# Nanobody substitutions against the copper chaperone CopZ

The target is the copper chaperone CopZ from Picrophilus oshimae.

Target sequence: MTKMKVTLKVYGMTCDDCVLHVKKGLEQVGKNVKVSIDGNASLEIDDSIDPYKIPSLEVFSGRYKAQVREIKDE

Starting nanobody, numbered sequentially along the chain: EVQLQASGGGLVQAGGSLRLSCAASRSIDSLLMMGWYRQAPGKQRELVASIISSGRARYPDSVKGRFAISRDNAENTVYLQMNSLKPEDTAVYYCNTLDLAVRRFWGQGTQVTVSS

Co-folded model of the target and the binder:
């Protein structure tokens, strides 16, 4: 089983409801999603998914923005 | 919504080659992935090739070295070159994509039959 761990910096989260929305958005594409209010986030995705398109997901098309910080093959 | 049109299947003798095409109704650069799956009778559908916008491709061991996926951004099309075909490759082949809302879209299947 081939997976990638992707670490993100997420901007625009100001409350726990914001964190939940971002977490739900990332859970559509990956597993073991962790999002904290300080902007740190991580998830595991299948290696068939383009990790550099994660910041382009619909959840990041408005007030929330994301940048890829690290990609590790597992 | 993404519409996918798959073509190129057929009947071929073992050891032969086929090339499948999958044309998308919109830019393939705006998608999370493009891929080919296959399903043989009585088996689960399995991924046989995927490609992302950088050109990075992934294959399971069962086809690695024999199948090659490629993309043509100008035509919004991906191709699956299948070489050294075996009877075990007989299946309906489906192209598939995920969009930026993480919605999955499937093309119609194309039958590939490999005779001994």
């Amino acid at each position: 089983m081939t997976k990638m761990k992707v670490t993100l910096k997420v901007y625009g989260m100001t409350c726990d409801d914001c964190v939940l929305h971002v977490k739900k958005g990332l859970e559509q594409v990956g597993k073991n999603v962790k999002v904290s209010i300080d902007g740190n986030a991580s998830l595991e995705i299948d290696d068939s998914i383009d990790p550099y398109k994660i910041p382009s997901l619909e959840v990041f098309s408005g007030r929330y923005k994301a940048q890829v910080r690290e990609i590790k093959d597992e | 919504e993404v519409q996918l049109q798959a073509s190129g299947g057929g009947l071929v003798q073992a050891g032969g080659s086929l090339r499948l095409s999958c044309a998308a109704s919109r830019s393939i650069d705006s998608l999370l992935m493009m891929g080919w799956y296959r399903q043989a009778p009585g088996k689960q559908r399995e991924l046989v090739a995927s490609i992302i916008s950088s050109g990075r491709a992934r294959y399971p061991d069962s086809v690695k070295g024999r199948f090659a996926i490629s993309r043509d951004n100008a035509e919004n099309t991906v191709y699956l070159q299948m070489n050294s075909l075996k009877p075990e490759d007989t299946a309906v082949y489906y192209c598939n994509t995920l969009d930026l809302a993480v919605r999955r879209f499937w093309g119609q299947g194309t039958q590939v039959t490999v005779s001994s």

All structures here are models, and the changes in binding are computed estimates that no experiment has checked.

## I52F and A101K

With I52F in CDR2 and A101K in CDR3, the modelled interaction gets stronger. The binder's I52 touched only target D50, whereas the broader F52 ring covers S48, I49, D50 and P51, where a loop runs into a helix. K101 lies against the target's acidic E58, as the alanine did, but brings a complementary charge.

Elsewhere, binder S53 adds a backbone hydrogen bond to target D50 and binder L98 reaches I49, while binder R56 loses its bonds to the target backbone. The wider ring coverage plausibly helps, though the two substitutions cannot be separated. This mutant becomes the best design so far.

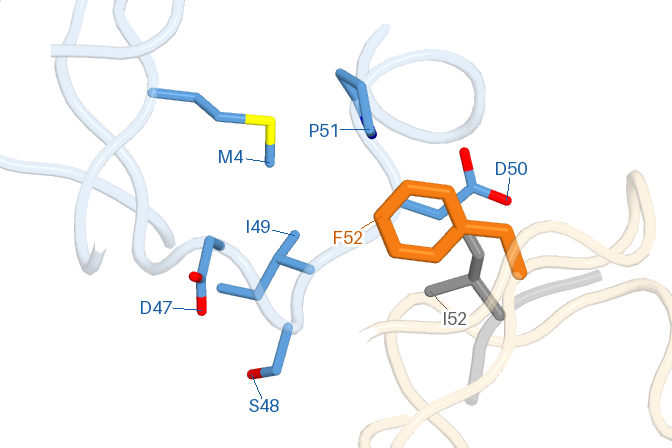
I52F beside target M4 and D47 to P51, with the old side chain gray, the new one orange and target residues blue. The close-ups each come from a single predicted structure, whose polar contacts are dashed; a bond that most other predictions lack is treated as absent in the text.

## D29N and S50D

Combining D29N in CDR1 with S50D in CDR2 makes the modelled interaction far weaker, and no reliable pose emerges. Binder D29 bonded to target K53 through its backbone, which asparagine could also do. Binder S50 sat against target S48, so an aspartate there may be repelled by the nearby D47 and D50.

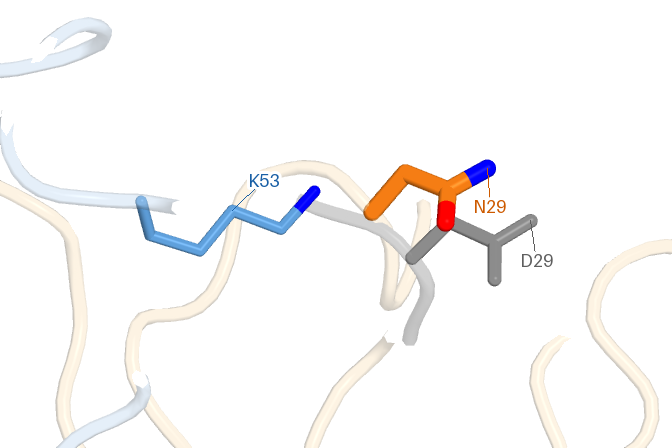
D29N shown with target K53.

## L32Q, S50Y and S53L

The L32Q, S50Y and S53L mutant is far inferior by the score and cannot be placed with confidence. In CDR1, L32 rested on target I49, K53 and L57, a largely greasy contact that suits glutamine poorly. Tyrosine may crowd target S48, and leucine lacks the hydroxyl with which binder S53 bonded to target D50.

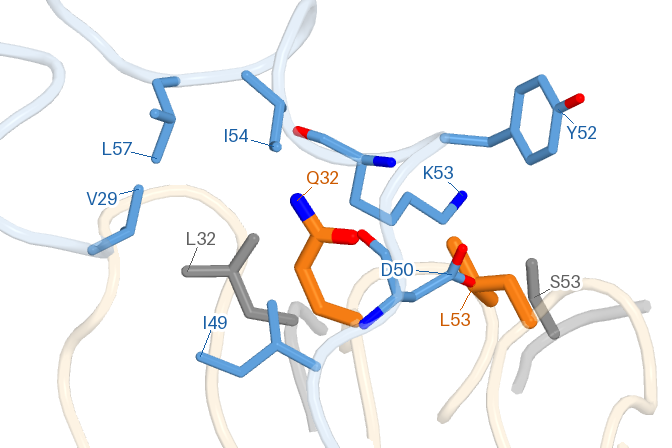
L32Q and S53L, laid onto the earlier pose, near target I49, D50, K53 and L57.

## L32F and F52Y

L32F with F52Y gives a much weaker modelled interaction and an uncertain pose. Both enlarge side chains already in close contact. A rigid ring at 32 may not fit among target I49, K53 and L57, and could disturb that residue's backbone bond to D50. This pair says little about the tyrosine alone.

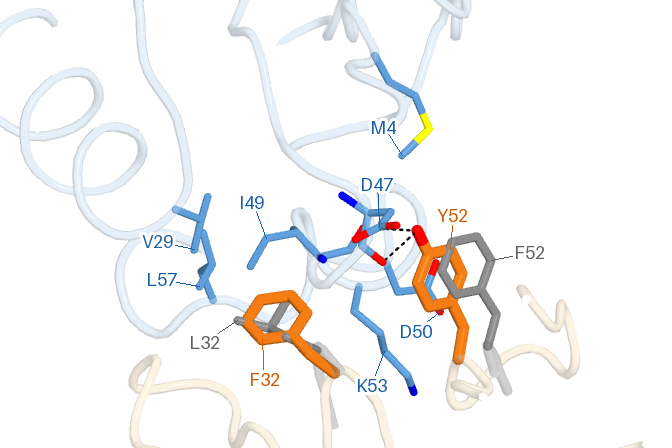
L32F and F52Y with target residues including D47, I49, D50, K53 and L57.

## S50Q and S53H

By the score, S50Q plus S53H is far inferior, again without a dependable pose. Both CDR2 serines sat directly against the target, one on S48 and the other bonded to D50. Their replacements can also form hydrogen bonds, so bulk or geometry is the likelier problem.

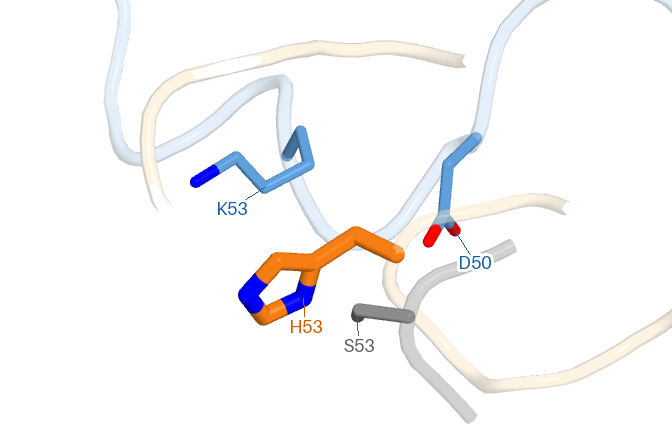
S53H next to target D50 and K53.

## F52M, K101S and R103Q

The modelled interaction weakens greatly with F52M, K101S and R103Q. M52 keeps target D50 and P51 but gives up S48 and I49, suggesting that a flexible chain covers this surface less well than a ring. S101 hydrogen-bonds to target E58 but offers no charge. Binder position 103 has no consistent contact before or after.

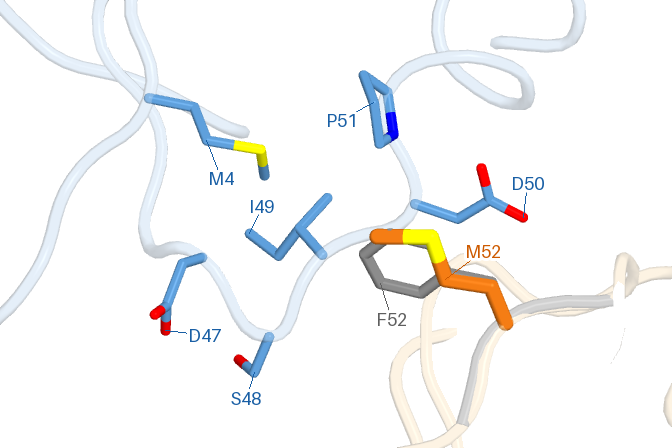
F52M against target M4 and D47 to P51.

## F52M, S53G and K101R

F52M, now with S53G and K101R, is also far inferior by the score. The methionine reaches target M4 but again misses S48 and I49, and glycine keeps only the backbone bond to target D50. R101 forms a salt bridge with target E58, and binder R58 adds one with D73. These new ion pairs apparently cannot offset the losses in CDR2.

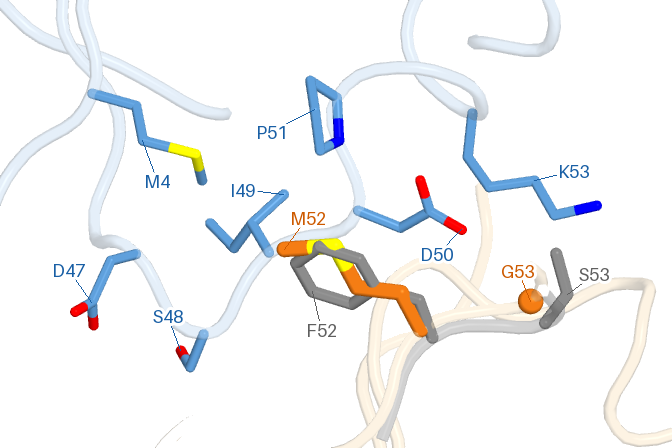
F52M and S53G with target M4, D47 to P51 and K53.

## L32D, S53L and L98I

Introducing L32D, S53L and L98I leaves the modelled interaction far weaker, with no trustworthy pose. Aspartate puts a charge where leucine met target I49 and L57, and S53L removes the hydroxyl that bonded to target D50. Either seems more disruptive than reshaping L98, the CDR3 residue that touched I49.

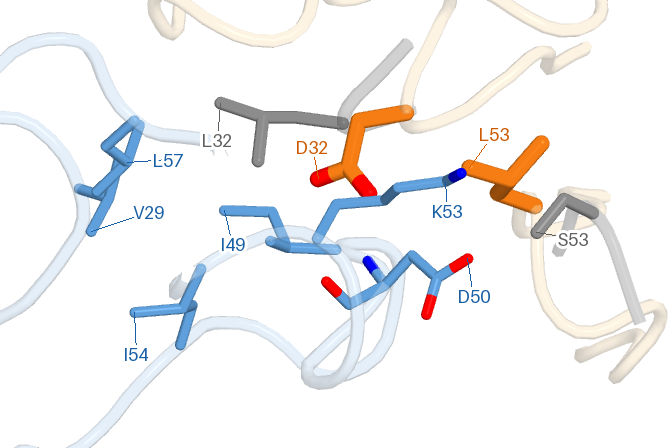
L32D and S53L, overlaid on the earlier pose, near target I49, D50, K53 and L57.

## R58M, L100Y and V102T

The score rates R58M, L100Y and V102T as far inferior, and the pose is unresolved. Methionine cannot reproduce the salt bridge and hydrogen bond from binder R58 to target D47. In CDR3, tyrosine adds bulk where L100 lay on target S56, and threonine brings a hydroxyl to V102's contact with the helical Q28 and V29. Any of these could contribute.

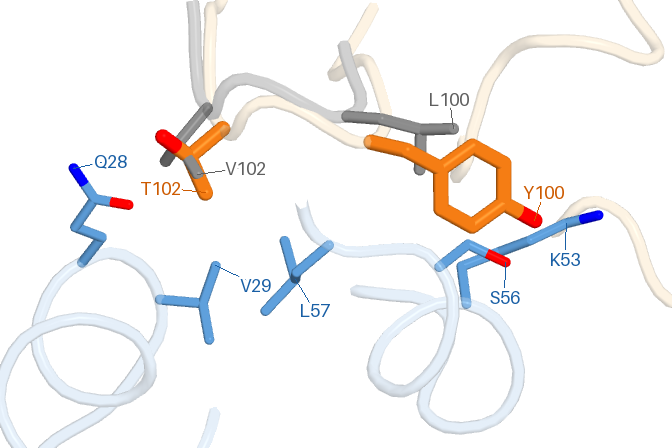
L100Y and V102T, placed on the earlier pose, with target Q28, V29, K53, S56 and L57.

## D29Y and M33N

Two CDR1 substitutions, D29Y and M33N, make the modelled interaction much weaker. Y29 keeps the backbone bond to target K53, though it lacks aspartate's opposing charge. N33 stays on target S48 and gains a bond to its backbone. However, binder S50 and F52 both leave S48, and L98 leaves I49. The packing around this loop seems to suffer, even though F52 picks up target D47 and binder R58 bonds to T2.

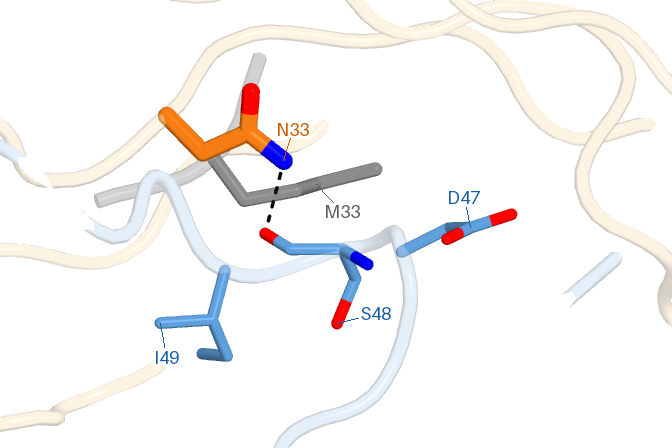
M33N beside target D47, S48 and I49.

## L31F, L32V and V102I

L31F, L32V and V102I together are inferior by the score. Binder residue 31 only grazes target K53 in either form. The shorter V32 keeps its backbone bond to D50 and its contact with K53, but no longer reaches I49 or L57, and binder L98 also loses I49. I102 adds target L57 to Q28 and V29, which seems too little to replace leucine's reach.

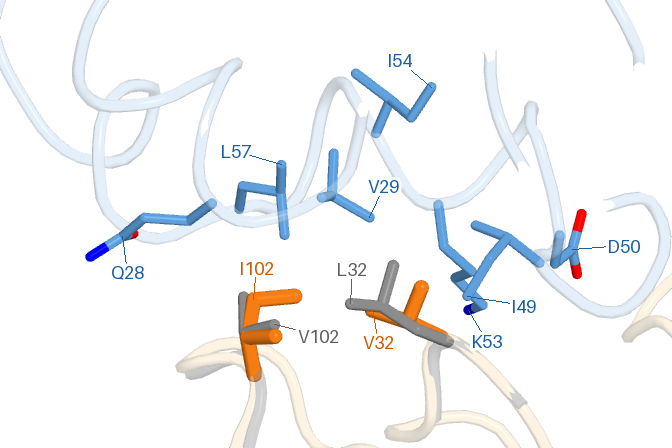
L32V and V102I among target residues including Q28, V29, I49, K53 and L57.

## F52T, K101S and R104Q

With F52T, K101S and R104Q, the modelled interaction becomes far weaker and the pose unreliable. Threonine is probably too small to span target S48 to P51, and serine removes the positive charge beside E58. Binder R104 had no regular target contact to lose.

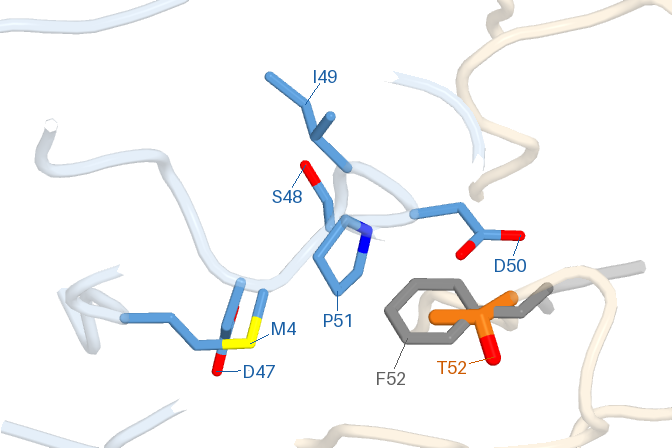
F52T shown with target M4 and D47 to P51.

## L31F, F52Y and R58K

The mutant carrying L31F, F52Y and R58K is superior by the score. Y52 keeps a ring on target I49, D50 and P51, and trades the S48 contact for a hydrogen bond to the D47 backbone. K58 still rests on D47 without arginine's salt bridge or hydrogen bond, so tyrosine effectively takes over the backbone bond. F31 merely brushes K53, and binder L98 eases off I49.

The tyrosine is an attractive explanation, but it is not isolated here. Its tolerance does suggest that L32F was the trouble in their earlier pairing. All three substitutions carry forward into the new best design so far.

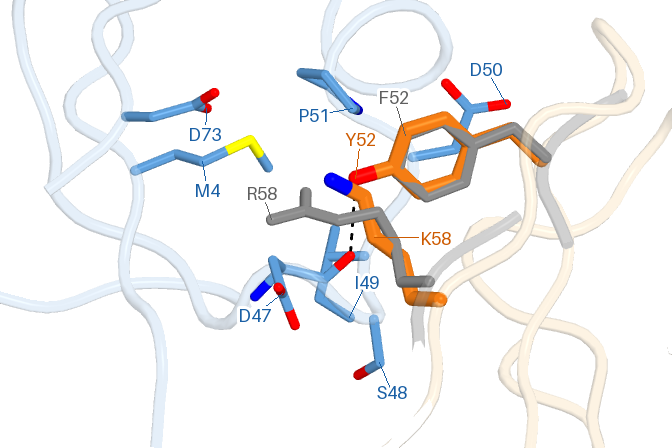
F52Y and R58K with target M4, D47 to P51 and D73.

## Y52T, K58R and K101A

The modelled interaction gets far weaker with Y52T, K58R and K101A. T52 touches only target D50, losing I49, P51 and the bond to D47. A101 cannot make the salt bridge that K101 forms with target E58 in the best design so far. Binder R58 regains its salt bridge to D47, and binder M33 and R56 add contacts, but these apparently do not replace the ring and the lysine.

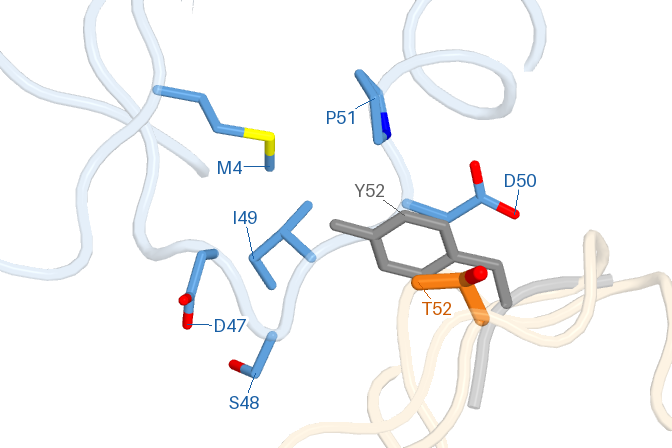
Y52T beside target M4 and D47 to P51.

## D29W, L98R and V102Q

D29W, L98R and V102Q yield a mutant far inferior by the score, with no convincing pose. Tryptophan adds bulk where binder D29 bonded to target K53, and arginine brings a charge near the nonpolar I49. Glutamine is probably a poor stand-in for the compact valine against target Q28 and V29.

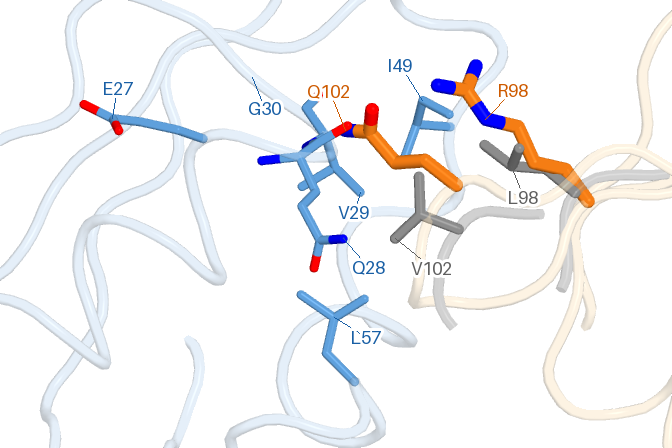
V102Q and L98R, superimposed on the earlier pose, near target Q28, V29, I49 and L57.

## K58M and L98Y

Pairing K58M with L98Y greatly weakens the modelled interaction. M58 lies on target D47 as lysine did, Y98 loses an already faint contact with I49, and the binder's framework L47 gains target S48. These small changes do not explain so large a drop, although removing a positive charge beside D47 may matter.

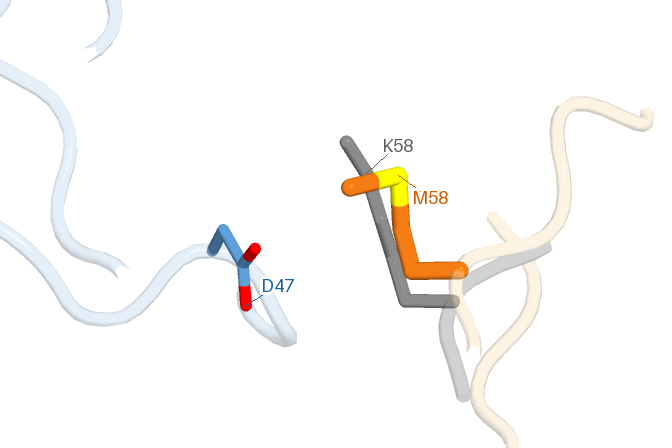
K58M next to target D47.

## L32V, Y52K and V102S

The combination of L32V, Y52K and V102S is far inferior by the score and finds no clear pose. Each likely thins a packing contact: valine has less reach toward target L57, lysine has no flat face for I49 to P51, and serine offers little to Q28 and V29.

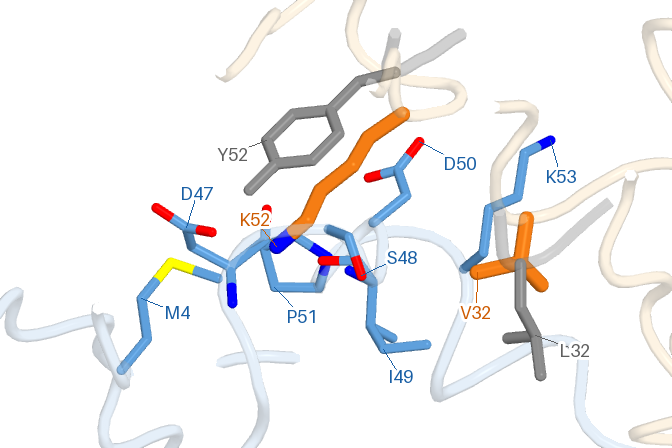
Y52K and L32V, mapped onto the earlier pose, with target M4, D47 to P51 and K53.

## M33Q, S50Q and Y52H

A far weaker modelled interaction follows M33Q, S50Q and Y52H, and the placement is uncertain. The glutamines replace two residues that lay on target S48, possibly crowding it with polar groups. Histidine keeps a ring at 52, but a smaller, more polar one that may not reach the D47 backbone.

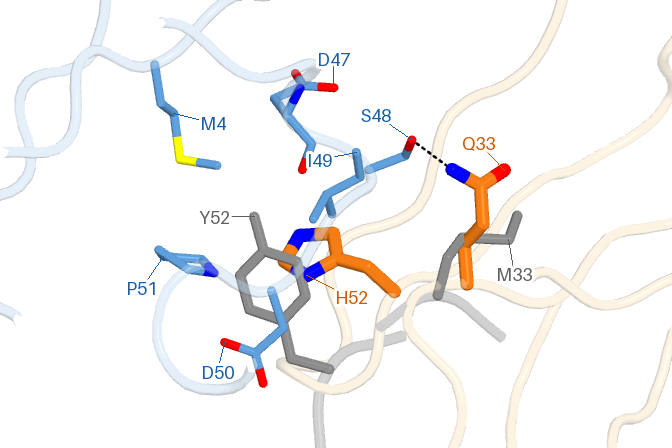
Y52H against target M4 and D47 to P51.

## Y52F and K101G

With Y52F and K101G, the modelled interaction gets weaker. F52 keeps the ring contacts and regains target S48, but loses the bond to D47. G101 only skims target Q28 and E58, although binder R103 steps in with a salt bridge to E58. The retained ring and substitute charge may explain why the decline is not larger.

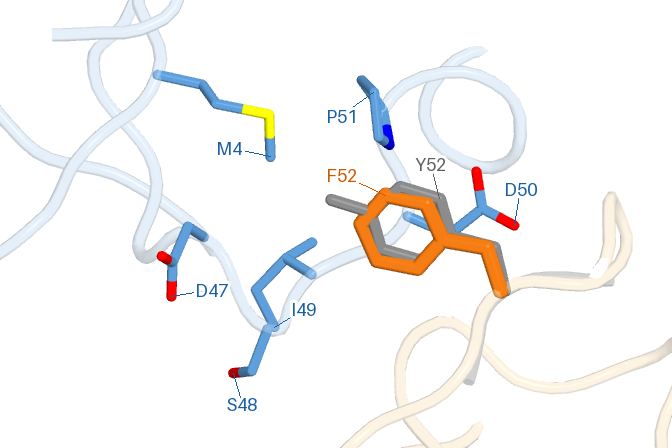
Y52F with target M4 and D47 to P51.

## The resulting design

The best design overall carries L31F, I52Y, R58K and A101K. It is far superior to the start by the score, with moderate confidence in the predicted interface.

Final sequence: EVQLQASGGGLVQAGGSLRLSCAASRSIDSFLMMGWYRQAPGKQRELVASIYSSGRAKYPDSVKGRFAISRDNAENTVYLQMNSLKPEDTAVYYCNTLDLKVRRFWGQGTQVTVSS

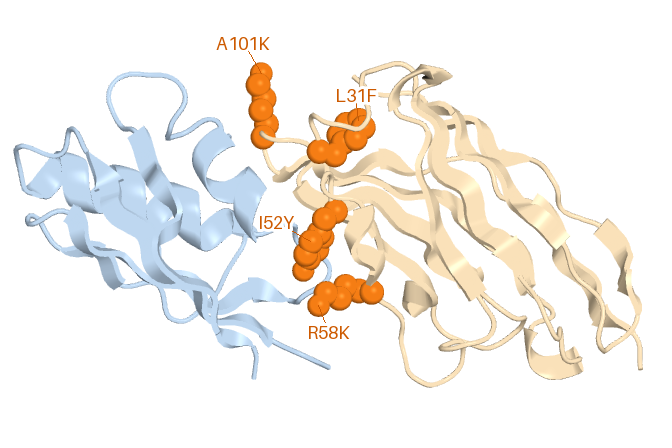
The final complex, with the target pale blue, the binder pale orange and side chains that differ from the start as orange spheres.

## What CopZ asks of a binder

Since every mutant combines substitutions, preferences at single positions are inferred. The predictions favor a large aromatic ring at binder position 52 over target I49, D50 and P51, with tyrosine also bonding to the D47 backbone. Around it, they favor small serines at binder 50 and 53, facing target S48 and D50, and methionine at 33 on S48.

Leucine at binder 32 suits target K53 and L57 while its backbone bonds to D50. In CDR3, L100 lies on target S56 and bonds to E58 backbone to backbone, and the nonpolar V102 meets Q28 and V29. Positive side chains at binder 58 and 101 complement target D47 and E58. Binder D29 contributes a backbone bond to K53, while position 31 has little direct role.

The predictions argue against small or flexible residues at 52, larger ones at 50 and 53, any tested departure from leucine at 32, polar residues at 102 and neutral ones at 58 or 101. Extra hydrogen bonds and salt bridges do not rescue the modelled interaction in mutants that give up the central packing.